Tuning an antibody against a cyanobacterial acyl carrier protein

The target, an acyl carrier protein from Cyanobium: MLTEAEILAGLKDILARIAGVDPAGIELDALIIDDVGVDSLGFYEILIEADETMGIKIEEKDLLTFTTVRDIVDYVTARALTATQPAPR

The starting antibody Fv: VH: QVQLVQSGSEVKKPGASVKVSCKASGYTSNRYMWSWVRQAPGQGLEWMGWIIPKIEITKYGNNLQGRVTVTTDTSTATAYMEVRSLTSDDTAVYYCARLGMESQRDSPDVWGQGTLVTVSS VL: DVVMTQSPLSLPVTLGQPASISCRSSQSSPPRNASKNLNWFQQRPGQSPRRLIYKMSIRDSGVPDRFSGSGSGTTFTLKISRVEAEDVGIYYCMQEGPWLNTFGQGTKVEIK

Predicted structure:
Amino acid sequence: MLTEAEILAGLKDILARIAGVDPAGIELDALIIDDVGVDSLGFYEILIEADETMGIKIEEKDLLTFTTVRDIVDYVTARALTATQPAPR
Amino acid sequence: QVQLVQSGSEVKKPGASVKVSCKASGYTSNRYMWSWVRQAPGQGLEWMGWIIPKIEITKYGNNLQGRVTVTTDTSTATAYMEVRSLTSDDTAVYYCARLGMESQRDSPDVWGQGTLVTVSS
Amino acid sequence: DVVMTQSPLSLPVTLGQPASISCRSSQSSPPRNASKNLNWFQQRPGQSPRRLIYKMSIRDSGVPDRFSGSGSGTTFTLKISRVEAEDVGIYYCMQEGPWLNTFGQGTKVEIK
């Protein structure tokens, strides 16, 4: 039930917490490492935060392809629209 | 304050396995990486692998892949590292370390005291 | 595989003098800022290692400001502006990656 706007705002908050920056300054075309300043362990923190705060599972193989903030937003938005949750017994 | 306490030293024969434990005290979060590093006598540090328990992702050194398994038990705040098919080249002090994720860099890293594993040939 | 090559491997110093340790990565390009994943560790005699520097130049919590890190491309430097007795030990660079971490061979710093 997340809207695209909620996804974008949530991801900016996640990146800002990880990198210690102001979320308002994060642009969609920003490079995650070079512009936002996320380090290599911070990449895995994106994976943790997306799951915990948004219920979105990011696959490691896909995480490692992300270059820009837009790459993350597009990925999470696509996953949210398919809204799949396994129910363990 | 977080402390890491490792299991005691071990003496093993070639071909055996060893499993080292590393227990954290004073910690309740899973926002960290467990890293394992070894140091043969008189030698430098060699990274063995790490695990991020929350997402269960593990990575291993290239020359160790297949013989090393890293696991965690989050209910007891304990990490484990197992080396199988031991040879005398595996004689070393084995360290665990907890490295904060990027958002937690304002705390220093935490290392265990080391566990000596001796493989006598 | 990434290979990290340190020089010198042994560095005798006089108290109060500066010390400089070099580290070179065999990794040539990706990621674009591989230099930002460079760490420095200190291991004092008989102790566990301790991280000093991360992201090439940021001192870890509690690290004295006499330690500084710098670098560009594939070459990195750790400097101690004035060596103190407590700085004796072995210093390692480590390049951090999403799937591989690689230590340099170590540089032993000792008082002349």

The site is mostly helical, with a hydrophobic patch (L41, Y44, L47, I48, L64) bordered by acids (D39, E45, E49, E52, E60). At the start, VH W50, I52, I55 and I57 gather around the target's Y44, while VH R31, K54, K59 and R105 form salt bridges along the acidic border.

Antibody residues carry a VH or VL label and are numbered sequentially along each chain; all others belong to the target. The structures and the shifts in binding are all computed predictions, not measurements.

The first mutant combines VH E102K and R105P in CDR-H3 with VL W99T in CDR-L3, and the predicted call is no difference. VH K102 replaces a like-charge encounter with D39 by a salt bridge, but VH P105 gives up the arginine's bridge to that same acid. The smaller VL T99 also loses L64. Gains and losses may cancel, so the starting design stays.

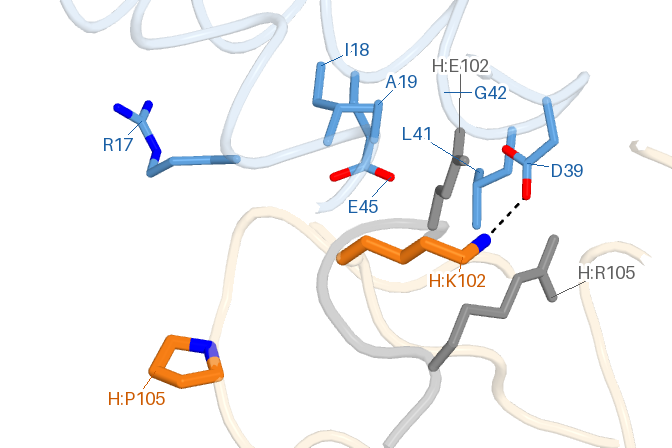
VH E102K and R105P near the target's I18, D39 and E45, with old side chains gray, new ones orange and target residues blue. Here and below, any dashes link polar atoms that lie close in one sampled model; the text follows the consensus of the predictions, so the two can differ.

When VL P98L is introduced, predicted binding is essentially unchanged. The proline lies against Y44 and L64, while the leucine lies against S40, F43 and L64. Both make a backbone hydrogen bond to Y44. This looks like an even exchange of nonpolar contacts, and it is not kept.

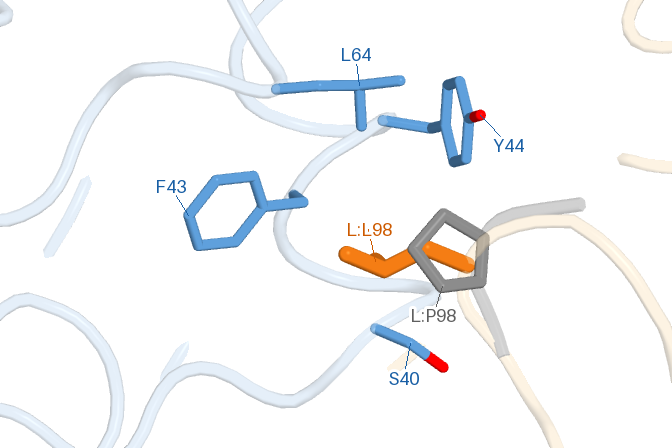
VL P98L with the target's S40, F43, Y44 and L64.

Judged against the starting design, VH I52P with I57R greatly diminishes predicted binding. Both CDR-H2 isoleucines rest on Y44, and VH I57 also meets E60. The mutant cannot be placed reliably on the target, so its contacts are unknown. Proline could distort the loop and arginine could suit the aromatic surface poorly, but the two effects cannot be separated.

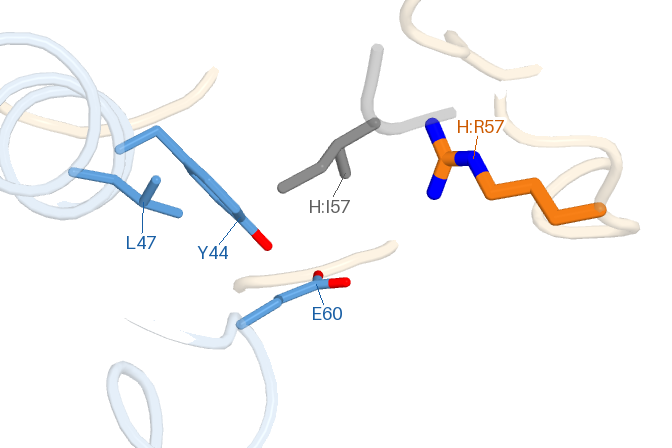
VH I57R laid onto the earlier design's pose, beside the target's Y44, L47 and E60.

With VH I52M and I57V, the antibody is predicted to bind less tightly. VH M52 keeps Y44 and adds L41, and VH V57 retains both of the isoleucine's partners. Elsewhere, VH K54 loses its snug fit against E52 and VL P98 leaves L64, although CDR-L1 picks up D34 and D35. Hydrophobicity alone seems insufficient around Y44, where shape probably matters too. The isoleucines stay.

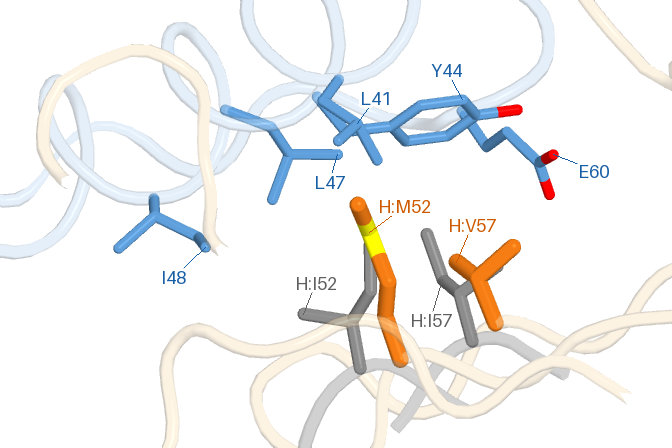
VH I52M and I57V with the target's L41, Y44, I48 and E60.

For VL N33Y in CDR-L1, the predicted call is no difference. The asparagine only grazes the target's I33, and the larger tyrosine does no more. VL N37 gains a contact with D39, but the new ring apparently finds nothing to bury itself against and is not kept.

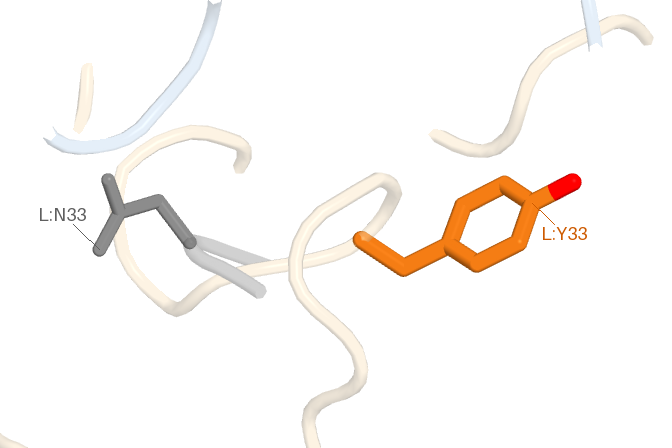
VL N33Y, with the old antibody laid onto the new pose and no target residue close enough to draw.

When VH N30R and E102N go in together, modelled binding stays about level. VH N30 only brushes E52, and the arginine finds no lasting partner. VH N102 removes the like charge beside D39, but also gives up the glutamate's contacts with I18, V38 and D39, while VH S103 loses its hydrogen bonds to E45. Any electrostatic relief may be offset by those losses, and neither change is retained.

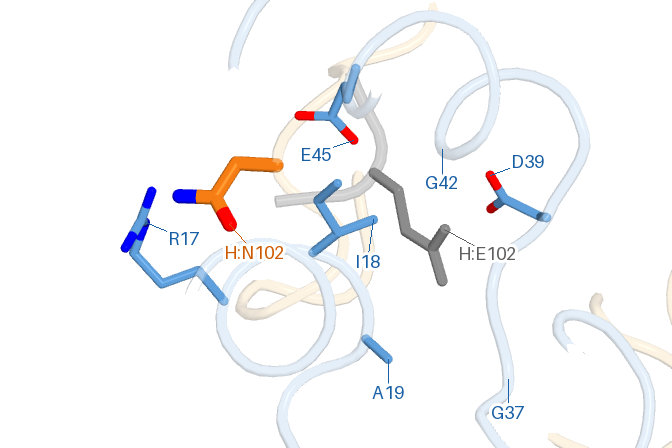
VH E102N with the target's R17, I18, D39 and E45.

Against the starting design, VH I55L, K59L and R105I together sharply reduce predicted binding. Beforehand, VH I55 sits on Y44, L47 and I48, VH K59 pairs with E60, and VH R105 pairs with D39. No trustworthy bound arrangement emerges for the mutant. Removing positive charges that face an acidic surface is a plausible cause, though no single change can be blamed.

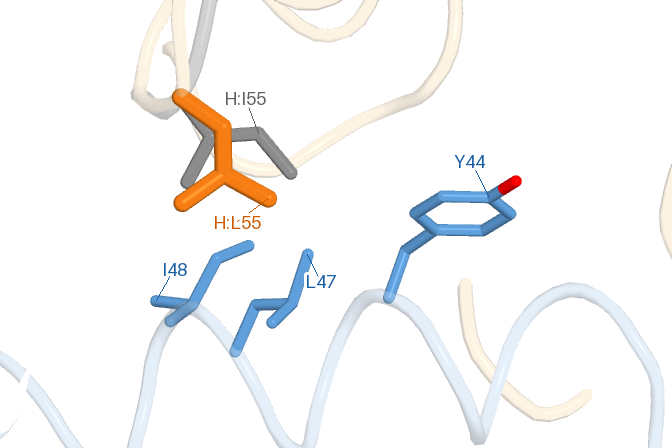
VH I55L with the target's Y44, L47 and I48.

With VH S107R in CDR-H3, the antibody is expected to bind more tightly. Neither serine nor arginine holds a lasting contact with the target here, but VH R31 gains a salt bridge to E45 and VL N37 meets D39. Extra positive charge near an acidic face, or a shift in the loop, could be responsible; the position's own contacts do not explain it. This becomes the best design so far.

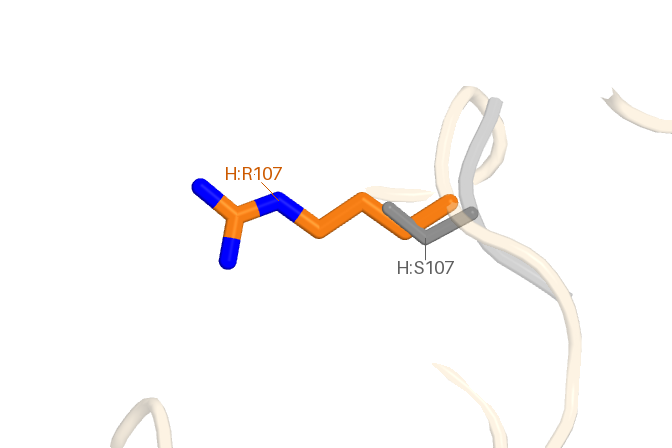
VH S107R, with no target residue close enough to draw.

For VH E102R, the predicted call is worse. On paper it is attractive, since an acid beside D39 becomes a base that forms a salt bridge with it. But the glutamate's hydrogen bonds to D39 and E45 disappear, VH R31 loses its bridge to E45, and VH M101 leaves Y44. Like lysine and asparagine in the earlier combinations, arginine brings no net gain, perhaps because the surrounding contacts matter as much as the charge. The glutamate stays.

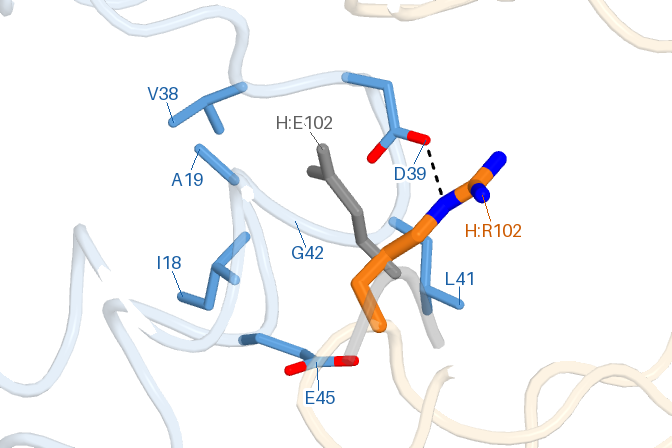
VH E102R with the target's I18, D39, L41, G42 and E45.

When VH R31Y is introduced into the best design so far, predicted binding weakens. This CDR-H1 arginine forms salt bridges with E45, E49 and E52, which line one side of a helix. Tyrosine leans on I48 and hydrogen bonds to E52, but a neutral ring is probably a poor substitute for a positive charge among these acids. The arginine stays.

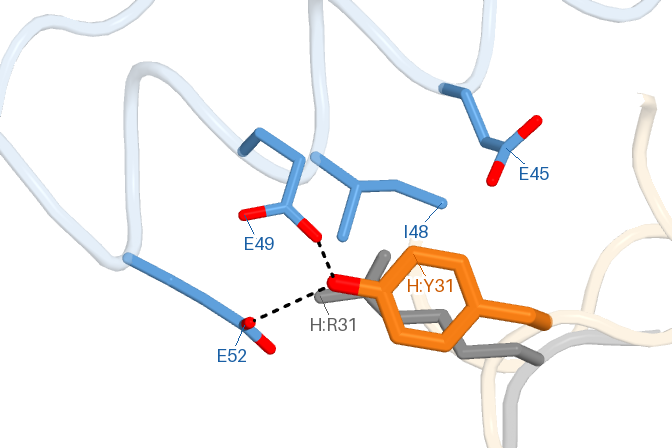
VH R31Y with the target's E45, I48, E49 and E52.

Judged against the best design so far, VH M33R and M101L with VL G97S improve predicted binding. VH R33 lies against L41 as the methionine did, with no salt bridge. VH L101 keeps E45 but lets go of L41 and Y44, and VL S97 only skims S40, where the glycine made a backbone hydrogen bond. VH R31 does settle closer against E45, yet the contacts hardly account for the gain. All three changes are carried forward, with the credit unassigned.

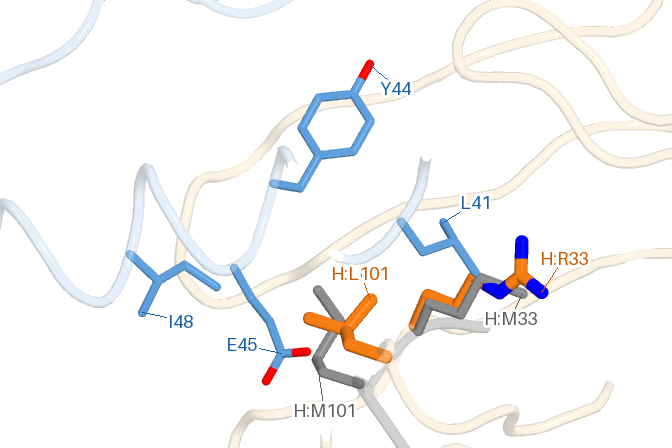
VH M33R and M101L with the target's L41, Y44, E45 and I48.

With VH D109E plus VL S35G and P98L, the antibody is expected to bind less well. The first two positions stay clear of the target before and after. VL L98 adds F43 but loses the backbone hydrogen bond to Y44. Despite new contacts with L41 and S40, VH R31 loses E45 and VH K54 fits less closely against E52. Altered loop geometry may be the cause, and the mutant is dropped.

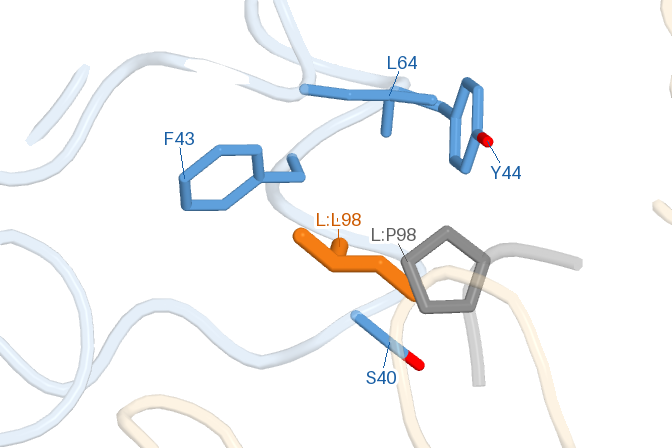
VL P98L with the target's S40, F43, Y44 and L64.

For VH S103Y and R105Y with VL P98T, the predicted call is worse. VH Y103 lies against I18 and E45 but lacks the serine's side-chain hydrogen bond to E45. VH Y105 gives up the salt bridge to D39 with nothing in return, and VH R31 again loses E45. VL T98 preserves the proline's contacts, so the lost polar pairings are the likelier cause. None is kept.

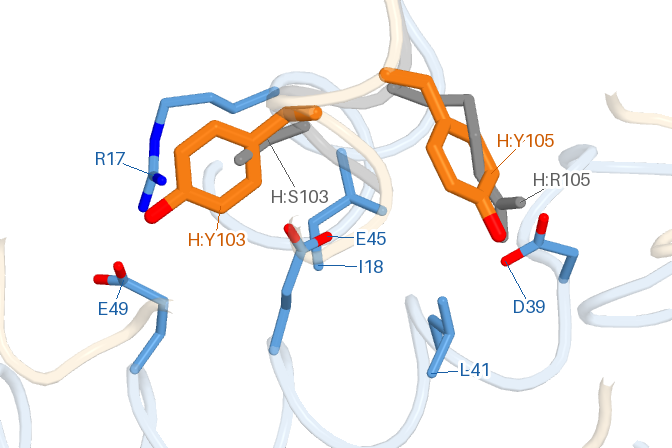
VH S103Y and R105Y with the target's I18, D39, E45 and E49.

When VL P98L alone enters the best design so far, predicted binding is essentially unchanged. The leucine makes a backbone hydrogen bond to S40, replacing the proline's contacts with S40, Y44 and L64. The proline stays. This suggests that the earlier setback with VH D109E and VL S35G came from those changes or from the combination.

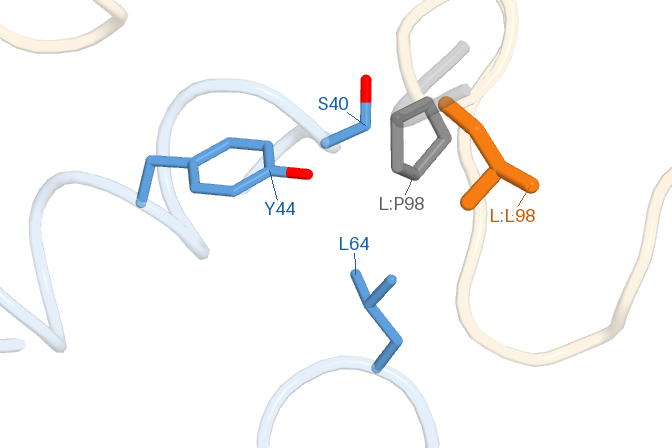
VL P98L with the target's S40, Y44 and L64.

Compared with the best design so far, VH I55L with L99T strengthens predicted binding. VH L55 covers Y44, L47 and I48 just as isoleucine did. VH T99 meets L41, which the leucine did not, and VH L101 and R107 join it there, with the arginine also bridging to D39. A smaller residue may let CDR-H3 settle around L41, outweighing looser contact with I18, E45 and E52, though neither change is tested alone. Both are kept. Leucine at VH 55 is evidently tolerated, which points to VH K59L and R105I in its earlier combination.

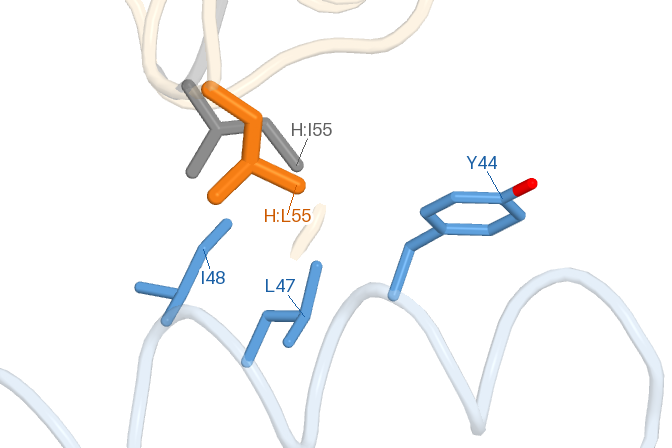
VH I55L with the target's Y44, L47 and I48.

With VH S103E and R107Y plus VL W99Y, the antibody is predicted to bind much as before. VH E103 loses the serine's contacts with R17 and E49, and VH Y107 loses the arginine's hold on D39, E45 and L41. VL Y99 rests on L64, which the tryptophan only brushed, and VH L101 and E102 pick up E45. These gains may compensate, but the contacts do not fully explain the tie. The mutant is not adopted.

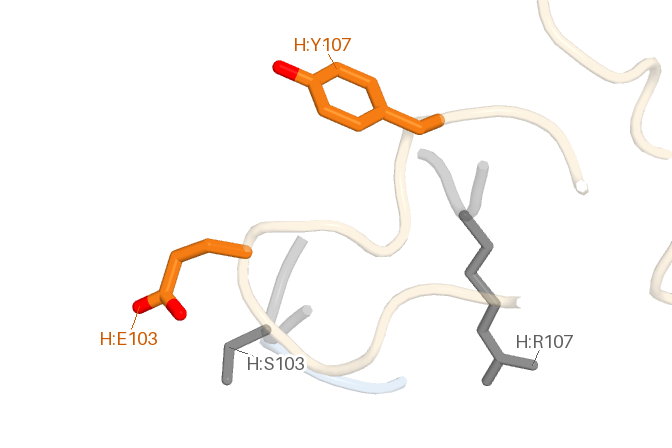
VH S103E and R107Y, with the old antibody laid onto the new pose and no target residue close enough to draw.

The best design overall carries VH M33R, I55L, L99T, M101L and S107R with VL G97S. It has a confidently modelled interface and is predicted to bind far better than the start.

Its sequence: VH: QVQLVQSGSEVKKPGASVKVSCKASGYTSNRYRWSWVRQAPGQGLEWMGWIIPKLEITKYGNNLQGRVTVTTDTSTATAYMEVRSLTSDDTAVYYCARTGLESQRDRPDVWGQGTLVTVSS VL: DVVMTQSPLSLPVTLGQPASISCRSSQSSPPRNASKNLNWFQQRPGQSPRRLIYKMSIRDSGVPDRFSGSGSGTTFTLKISRVEAEDVGIYYCMQESPWLNTFGQGTKVEIK

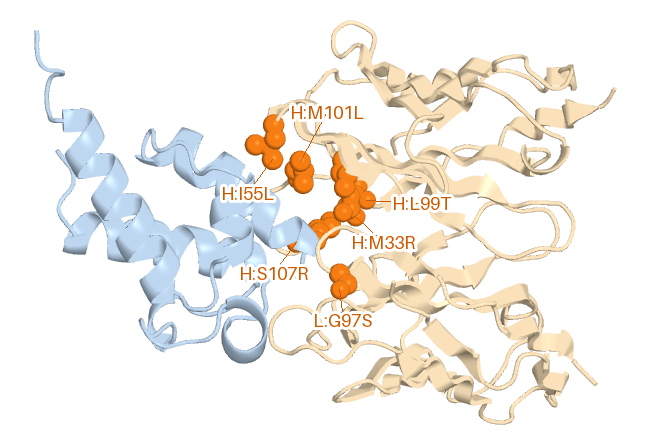
The final complex, with the target pale blue, the antibody pale orange and side chains that differ from the start as orange spheres.

For this target, the predictions favor a well-fitted hydrophobic center with positive charge around it. Y44, L47 and I48 suit tryptophan at VH 50, isoleucines at VH 52 and 57, and leucine or isoleucine at VH 55. L41 is covered by VH R33, a small VH T99 and VH L101. The acids suit basic partners: VH R31 for E49 and E52, VH K54 for E52, and VH K59 for E60. VH R107 pairs with D39 and E45, though it can be replaced in combination. On the light chain, VL N37, E96 and P98 hydrogen bond to S40, and leucine is tolerated at VL 98.

The predictions discourage reshaping the isoleucine pair at Y44, trading VH R31 for tyrosine, or stripping the charges from VH K59 and R105 together. They also warn against adding a salt bridge at the expense of neighboring contacts, as VH E102R appears to do.